The starting design is a 91-residue minibinder that lays three helices against a thioredoxin family protein from Alkalibacillus.

Target sequence: MSQTETLQSIEEVRAFVAENDHALLFISSQGCSVCSALWPRIQDELETYDNIALGYVDVDEVKEVSGEYLVFTAPITLVFQNQKEVMREDRFIRIEAFSEKMDLMLT

Starting design: NYYFRLAHRIMVRLLREDPEVSKLYKETLKLAQEVGKYDEFFEMLREIMAEVTEEAEEKGLTEEEIEEVMRRKLLIALREMKKKLLKKKNQ

This is the structural model for those sequences.
Amino acid sequence: MSQTETLQSIEEVRAFVAENDHALLFISSQGCSVCSALWPRIQDELETYDNIALGYVDVDEVKEVSGEYLVFTAPITLVFQNQKEVMREDRFIRIEAFSEKMDLMLT
Amino acid sequence: NYYFRLAHRIMVRLLREDPEVSKLYKETLKLAQEVGKYDEFFEMLREIMAEVTEEAEEKGLTEEEIEEVMRRKLLIALREMKKKLLKKKNQ
Repeated sequence: MSQTETLQSIEEVRAFVAENDHALLFISSQGCSVCSALWPRIQDELETYDNIALGYVDVDEVKEVSGEYLVFTAPITLVFQNQKEVMREDRFIRIEAFSEKMDLMLT
Repeated sequence: NYYFRLAHRIMVRLLREDPEVSKLYKETLKLAQEVGKYDEFFEMLREIMAEVTEEAEEKGLTEEEIEEVMRRKLLIALREMKKKLLKKKNQ
């Protein structure tokens, strides 16, 4: 079962990416209804994997993620493999295609 | 939206990989943080992405044309912002 964590500082975000061989950052903003709808779907799609960590970040609380990860819109889903960004999905994410890519990466 | 996704991907690539754009980005970001203008800096970048997306959609721009427009807008805006921020820092 994947682990989910809420990250509240840029230091926590950096540590999260550094400490996990596969890491997903979901970057949300305050008042974003698309974000509220999308985050549970991403968690559901990845629930069965035990080799990926899922991190939630509110960009309005951790503003540094904008500069460090080049985040200009929300939601943004970032996937890291061995500390390298390998996937970046915006609000127009196609969940089925996303799930297929994640399955290939994680199995 | 096709044009939004394309403009977004191109902007990220330029900010990371284009030697001139990436250098200006890093220098200007550092200055914006030092003088407390982080929000204004990112608002400028979001405006550029919106402008390029709108122009690309309106004119049916190719990927190469989008990159050219984006690169020019980023260089101009980053240079202007850096100059403005340096003045603020020295006050």

Every structure and binding effect described here is computed, and none is measured.

In binder helix 1, Phe4 rests on the target's loop residues Thr73, Asp90 and Phe92, and Leu15 meets target Leu70 and Phe72. Binder Arg5 and Arg16 form salt bridges with target Glu89 and Glu85, respectively. Helix 2 brings Tyr25 and Leu29 to target Gly67. Helix 3 sets Tyr38 and Asp39 beside target Lys63 and gathers Phe42, Leu45 and Arg46 around target Phe72.

Each mutant is made from, and compared with, the best design so far, called the parent.

## Mutant 1: F4L and Y38E

Problem: Would the binder bind better or worse after F4L and Y38E?

Solution: Far worse, by prediction, so the parent stays. Binder Phe4 normally touches target Thr73, Asp90 and Phe92, while binder Tyr38 hydrogen-bonds to the target backbone at Lys63, Glu64 and Gly67. The mutant cannot be placed reliably, and losing either ring could be responsible.

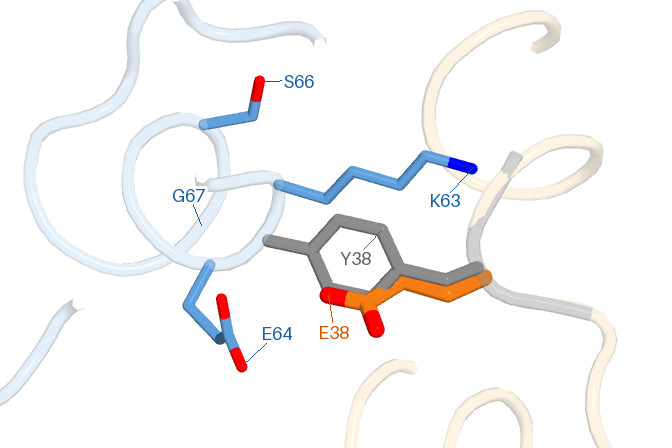
Y38E near target Lys63, Glu64 and Gly67, with the old side chain gray, the new one orange and target residues blue. Each close-up shows one of several predicted models, with close polar atoms joined by dashes; a bond that most other predictions lack is treated as absent in the text.

## Mutant 2: H8L and Y38H

Problem: H8L with Y38H: good idea or bad idea for binding?

Solution: Neither, really. Predicted binding holds steady, and the parent stays. In helix 1, His8 only grazes the target, whereas Leu8 rests on target Asp90. Binder His38 keeps the backbone hydrogen bond to target Lys63 but loses those to Glu64 and Gly67. Either those bonds are dispensable or the leucine compensates.

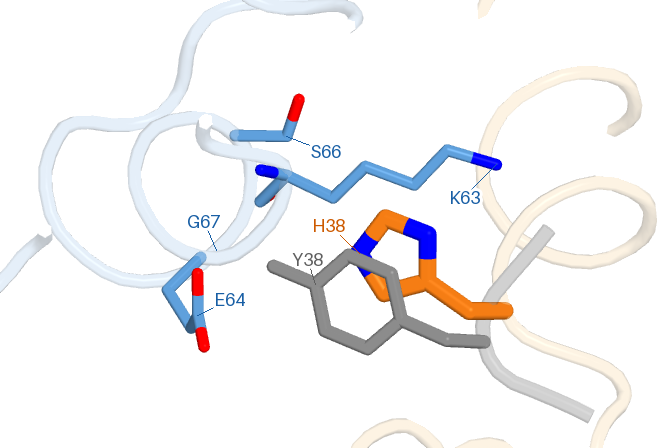
Y38H beside target Lys63, Glu64, Ser66 and Gly67.

## Mutant 3: R5M and V12F

Problem: What's the verdict on R5M and V12F, both in helix 1?

Solution: Unfavourable, with far weaker predicted binding. In the parent, Arg5 pairs with target Glu89, and Val12 lies against target Arg88. Methionine cannot form a salt bridge and phenylalanine may be too bulky, but with no dependable model of this complex, both explanations remain guesses.

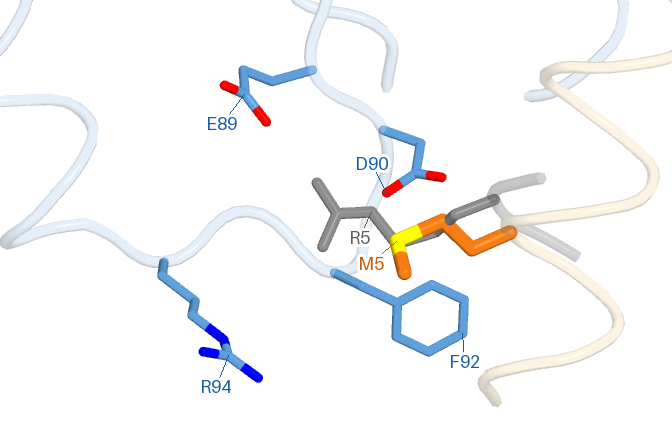
R5M among target Glu89, Asp90, Phe92 and Arg94.

## Mutant 4: D39Y

Problem: Can you tell me if D39Y compromises binding?

Solution: Yes, predicted binding is severely compromised. Binder Asp39 forms a salt bridge with target Lys63, while tyrosine finds no lasting partner. Elsewhere, binder Met11 gains target Phe72 and binder Arg5 loses target Phe92. Because this change comes alone, it suggests that the negative charge facing Lys63 matters.

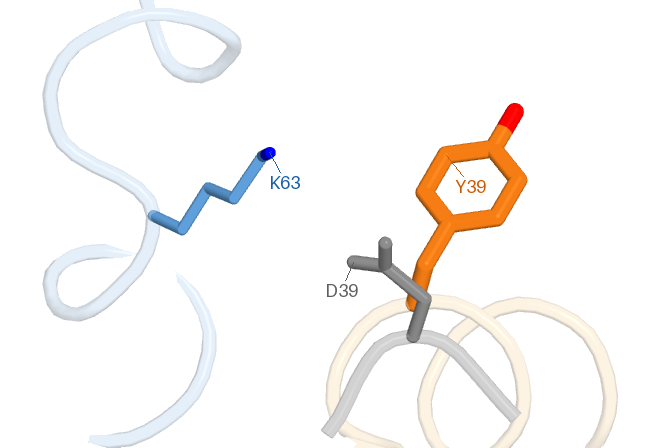
D39Y opposite target Lys63.

## Mutant 5: L15D and Y38F

Problem: Would binding be better or worse after L15D and Y38F?

Solution: Much worse, the prediction says, and no convincing bound arrangement emerges. Aspartate puts a charge where binder Leu15 meets the hydrophobic Leu70 and Phe72 of the target. Phenylalanine removes the hydroxyl through which binder Tyr38 can bond to the target backbone. Either could be costly.

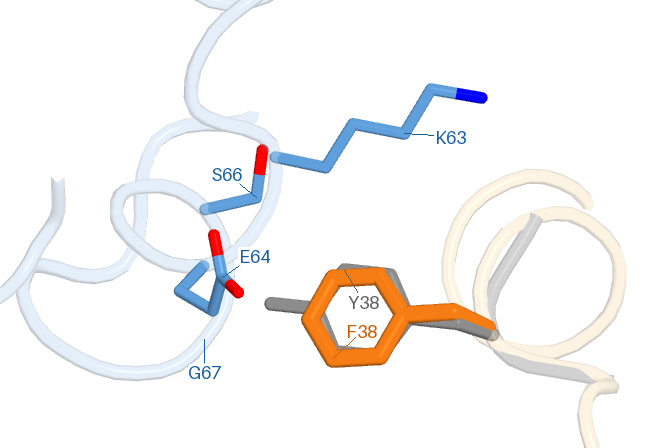
Y38F laid onto the parent's pose, near target Lys63, Glu64 and Gly67.

## Mutant 6: R16N and D39E

Problem: R16N plus D39E: good idea or bad?

Solution: Bad idea; predicted binding drops sharply. Binder Arg16 lies along target Leu70 and pairs with Glu85, a job the short, neutral asparagine probably cannot do. Binder Glu39 keeps the charge facing target Lys63 but lengthens its reach. The mutant's position is too uncertain to show which matters.

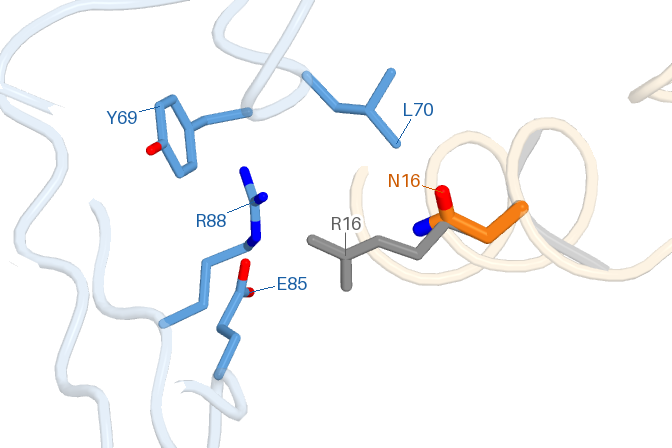
R16N laid onto the parent's pose, near target Leu70, Glu85 and Arg88.

## Mutant 7: L15A and Y25R

Problem: What's the verdict on L15A with Y25R?

Solution: Unfavourable, with much weaker binding expected. Binder Ala15 loses target Phe72 and only brushes Leu70. Binder Arg25 preserves tyrosine's hydrogen bond to the target's Gly67 backbone but gives up Leu70. The binder shifts, and its first residues lose contacts with target Phe92 and Glu89. Hydrophobic cover over Leu70 may help hold the whole binder in place.

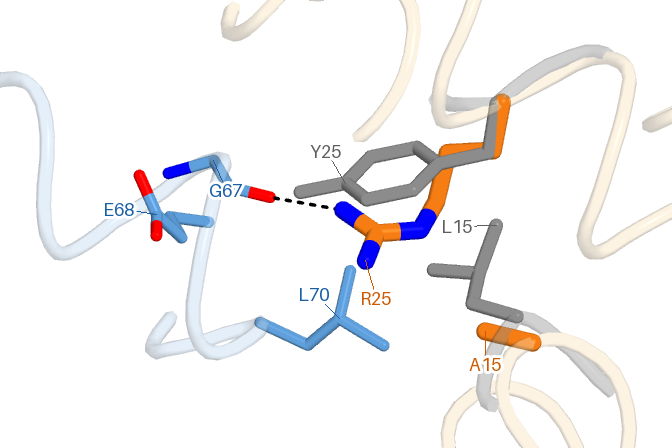
Y25R and L15A near target Gly67, Glu68 and Leu70, with the old binder laid onto the new pose.

## Mutant 8: R5K and Y38H

Problem: Do R5K and Y38H compromise binding?

Solution: They don't; they are predicted to strengthen it, and this mutant becomes the parent. Binder Lys5 pairs with target Asp90 as well as Glu89, keeps Phe92, and avoids arginine's close approach to the positive Arg94. Binder His38 only skims target Lys63 and Ser66, while binder Met11 gains target Phe72. Better charge matching at position 5 is a plausible cause, though neither change is tested alone.

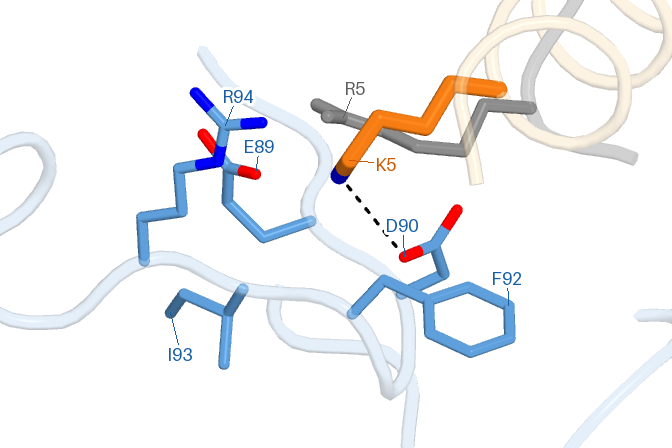
R5K among target Glu89, Asp90, Phe92 and Arg94.

## Mutant 9: F4M and F42W

Problem: Would the new parent bind better or worse after F4M and F42W?

Solution: Far worse, as computed, with no trustworthy placement on the target. Binder Phe4 lies against target Asp90 and Phe92, and binder Phe42 fits against target Ser66, Gly67 and Phe72. Methionine lacks the flat ring and tryptophan may overfill its site, but their effects cannot be separated.

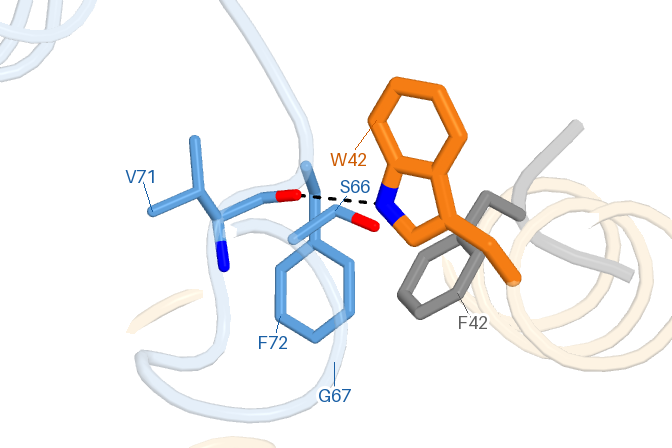
F42W beside target Ser66, Gly67, Val71 and Phe72.

## Mutant 10: L15P and L29D

Problem: How about L15P with L29D: good idea or bad?

Solution: Bad idea; modelled binding drops. Binder Pro15 retains target Leu70 but loses Phe72, as does binder Arg46. Binder Asp29 sits closer against target Gly67 than the leucine does. Proline may distort helix 1, and a charge beside Gly67 may carry its own cost.

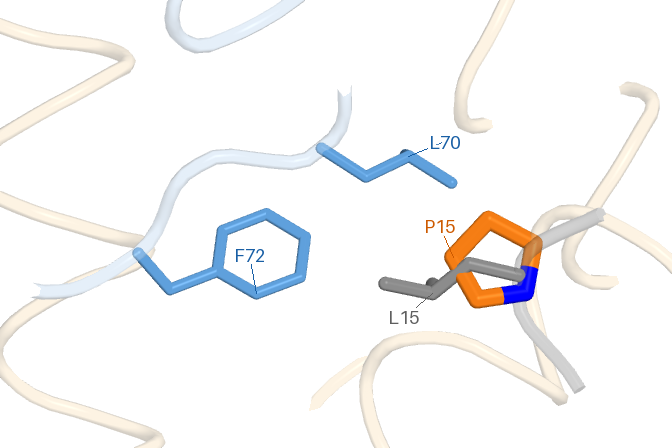
L15P facing target Leu70 and Phe72.

## Mutant 11: K5S

Problem: What's the verdict on K5S?

Solution: Favourable: predicted binding improves, and Ser5 joins the parent. It trades lysine's salt bridges to target Glu89 and Asp90, and its contact with Phe92, for a hydrogen bond to Asp90. Binder Phe4 also regains target Thr73. Salt bridges are apparently unnecessary here, perhaps because a small neutral donor can reach Asp90 without bringing positive charge near target Arg94.

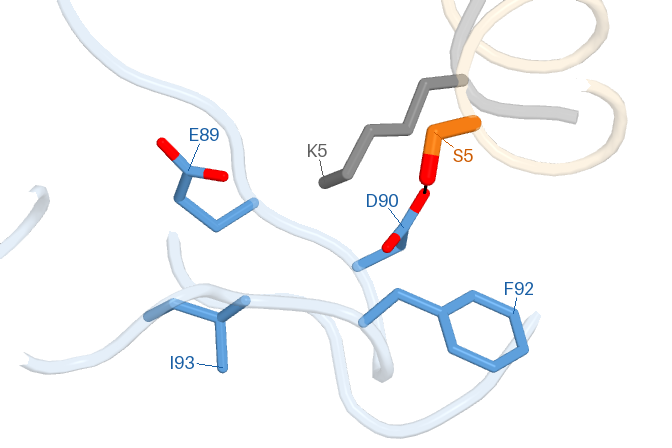
K5S beside target Glu89, Asp90 and Phe92.

## Mutant 12: F42I and L45I

Problem: Can you tell me if F42I and L45I compromise binding?

Solution: They don't; computed binding strengthens, and both are carried forward. Both isoleucines in helix 3 keep contact with target Phe72, and Ile42 retains target Ser66 while releasing Gly67. From helix 2, Tyr25 now reaches target Phe72 and Leu29 settles on target Gly67, although binder His38 loses target Lys63. Together, the compact branched side chains may let helix 2 sit closer.

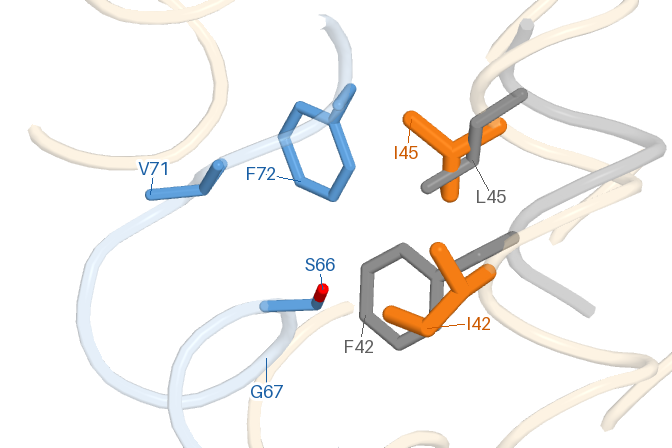
F42I and L45I near target Ser66, Gly67 and Phe72.

## Mutant 13: D39E and R46L

Problem: Would the binder do better or worse with D39E and R46L?

Solution: Worse, according to the prediction. Binder Glu39 preserves the salt bridge to target Lys63. Binder Leu46 still touches target Phe72 but cannot supply arginine's hydrogen bond to its backbone. Farther away, binder Phe4 loses target Asp90 and Phe92. The missing bond is a reasonable suspect, but the longer acid may contribute.

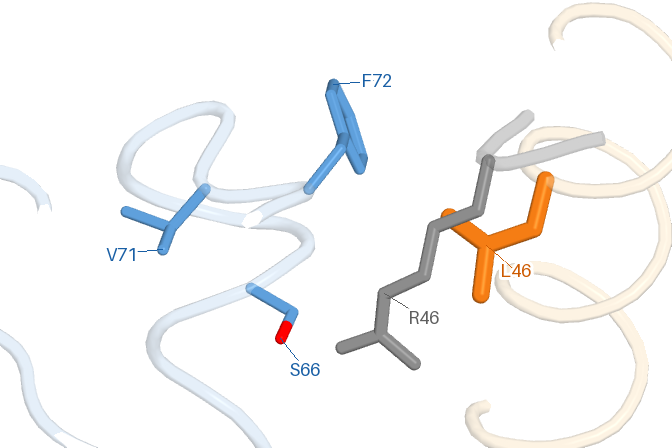
R46L near target Ser66, Val71 and Phe72.

## Mutant 14: F4M and I42K

Problem: F4M and I42K: good idea or bad idea for binding?

Solution: Bad idea; predicted affinity falls steeply. Binder Met4 keeps target Phe92 but loses Thr73 and Asp90. Binder Lys42 keeps target Ser66 but loses Phe72. Packing thins at both sites, and lysine's charge probably suits the hydrophobic cluster poorly.

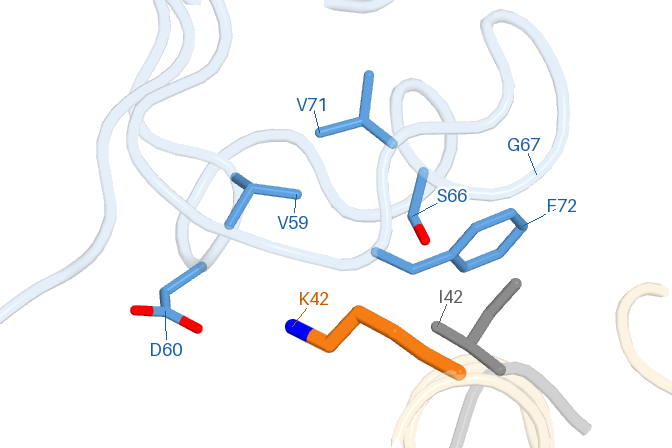
I42K near target Asp60, Ser66, Gly67 and Phe72.

## Mutant 15: F4S and L15P

Problem: What's the verdict on F4S with L15P?

Solution: Unfavourable, with weaker binding predicted. Binder Ser4 holds none of phenylalanine's contacts, and binder Pro15 again loses target Phe72. The hydrogen bond from binder Ser5 to target Asp90 also disappears. Helix 1 seems to loosen toward both ends.

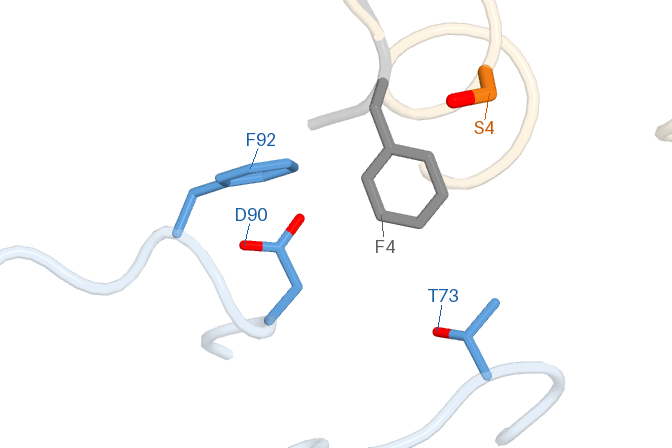
F4S facing target Thr73, Asp90 and Phe92.

## Mutant 16: L29Y

Problem: Does L29Y compromise binding?

Solution: No, predicted binding is about the same, and the parent keeps leucine. Either side chain reaches from helix 2 to target Gly67, so this position appears to tolerate a larger residue. Binder His38 recovers a backbone hydrogen bond to target Lys63, without evident benefit.

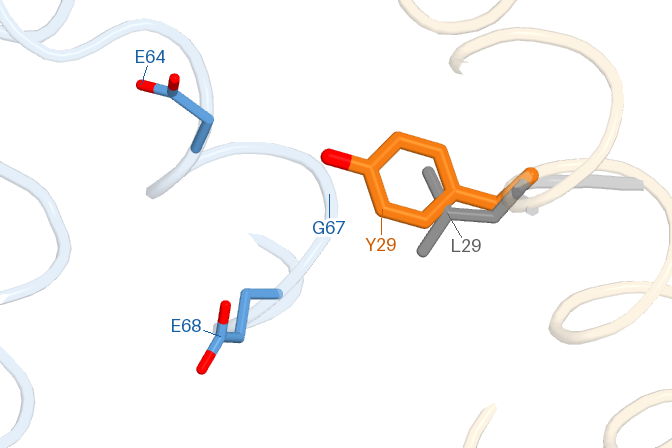
L29Y beside target Glu64, Gly67 and Glu68.

## Mutant 17: M11Y

Problem: Would the binder bind better or worse after M11Y in helix 1?

Solution: Worse, as modelled. Tyrosine touches target Phe72 just as methionine does, and binder Phe4 and His8 join it there. However, binder Leu15 loses that ring, and binder Tyr25 loses its hydrogen bond to target Gly67. The stiffer, bulkier side chain may disturb contacts worth more than those it adds.

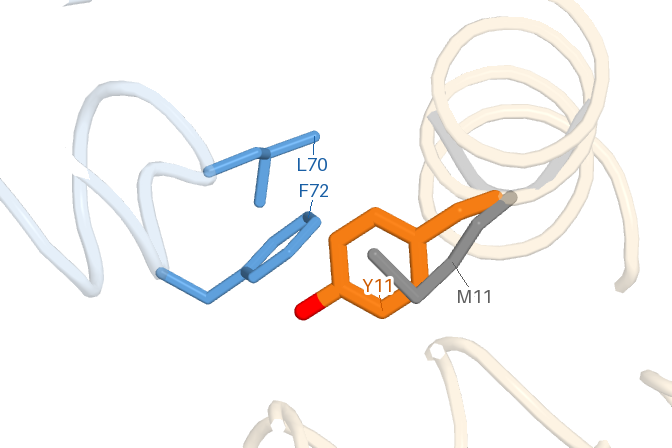
M11Y near target Leu70 and Phe72.

## Mutant 18: N1R and M49Q

Problem: N1R with M49Q: good idea or bad?

Solution: Neither, really. Expected binding holds steady, so the parent stays. In the binder's opening loop, Arg1 touches target Phe92 as asparagine does. In helix 3, Gln49 exchanges methionine's packing against target Phe72 and Thr73 for a hydrogen bond to the Phe72 backbone, possibly an even trade.

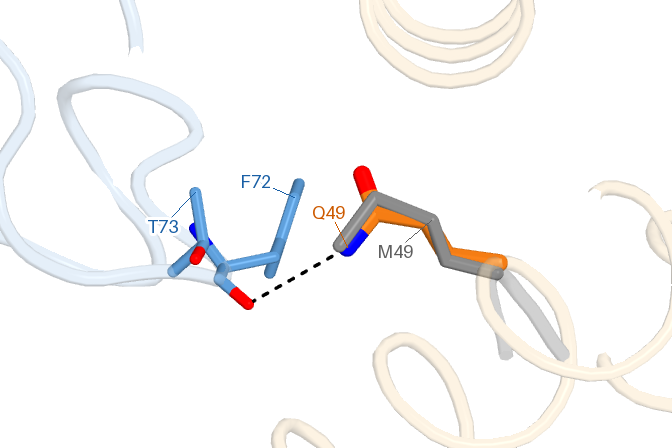
M49Q beside target Phe72 and Thr73.

## What the target wants

The best design is mutant 12, predicted to bind far better than the start, with a confidently modelled interface. It carries R5S, Y38H, F42I and L45I.

Final design: NYYFSLAHRIMVRLLREDPEVSKLYKETLKLAQEVGKHDEFIEMIREIMAEVTEEAEEKGLTEEEIEEVMRRKLLIALREMKKKLLKKKNQ

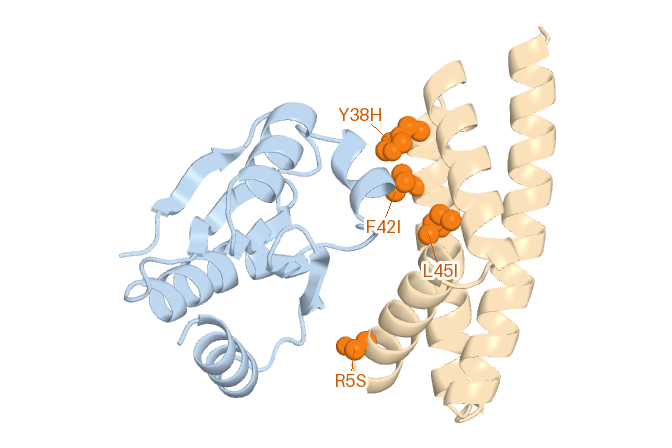
The final complex, with the target pale blue, the binder pale orange and the side chains that differ from the start as orange spheres.

The predictions favor a snug, mostly hydrophobic cradle for target Phe72, built from binder Met11, Leu15, Tyr25, Ile42, Ile45, Arg46 and Met49, with Leu15 and Tyr25 also covering target Leu70. The isoleucines are supported only as a pair. Binder Phe4 supplies a second anchor at target Thr73, Asp90 and Phe92.

Around this core, they favor a small hydrogen-bond donor at binder position 5 for target Asp90 and an aspartate at 39 for target Lys63. The best design also keeps Arg16 paired with target Glu85, and Tyr25 and Arg46 bonded to the target backbone. Binder positions 1, 8, 29, 38 and 49 tolerate at least some substitution.

The clearest changes to avoid are tyrosine at binder position 11 or 39, each tested alone. Paired changes also argue against replacing Phe4, shrinking or charging Leu15, putting proline in helix 1, and placing tryptophan or lysine at position 42.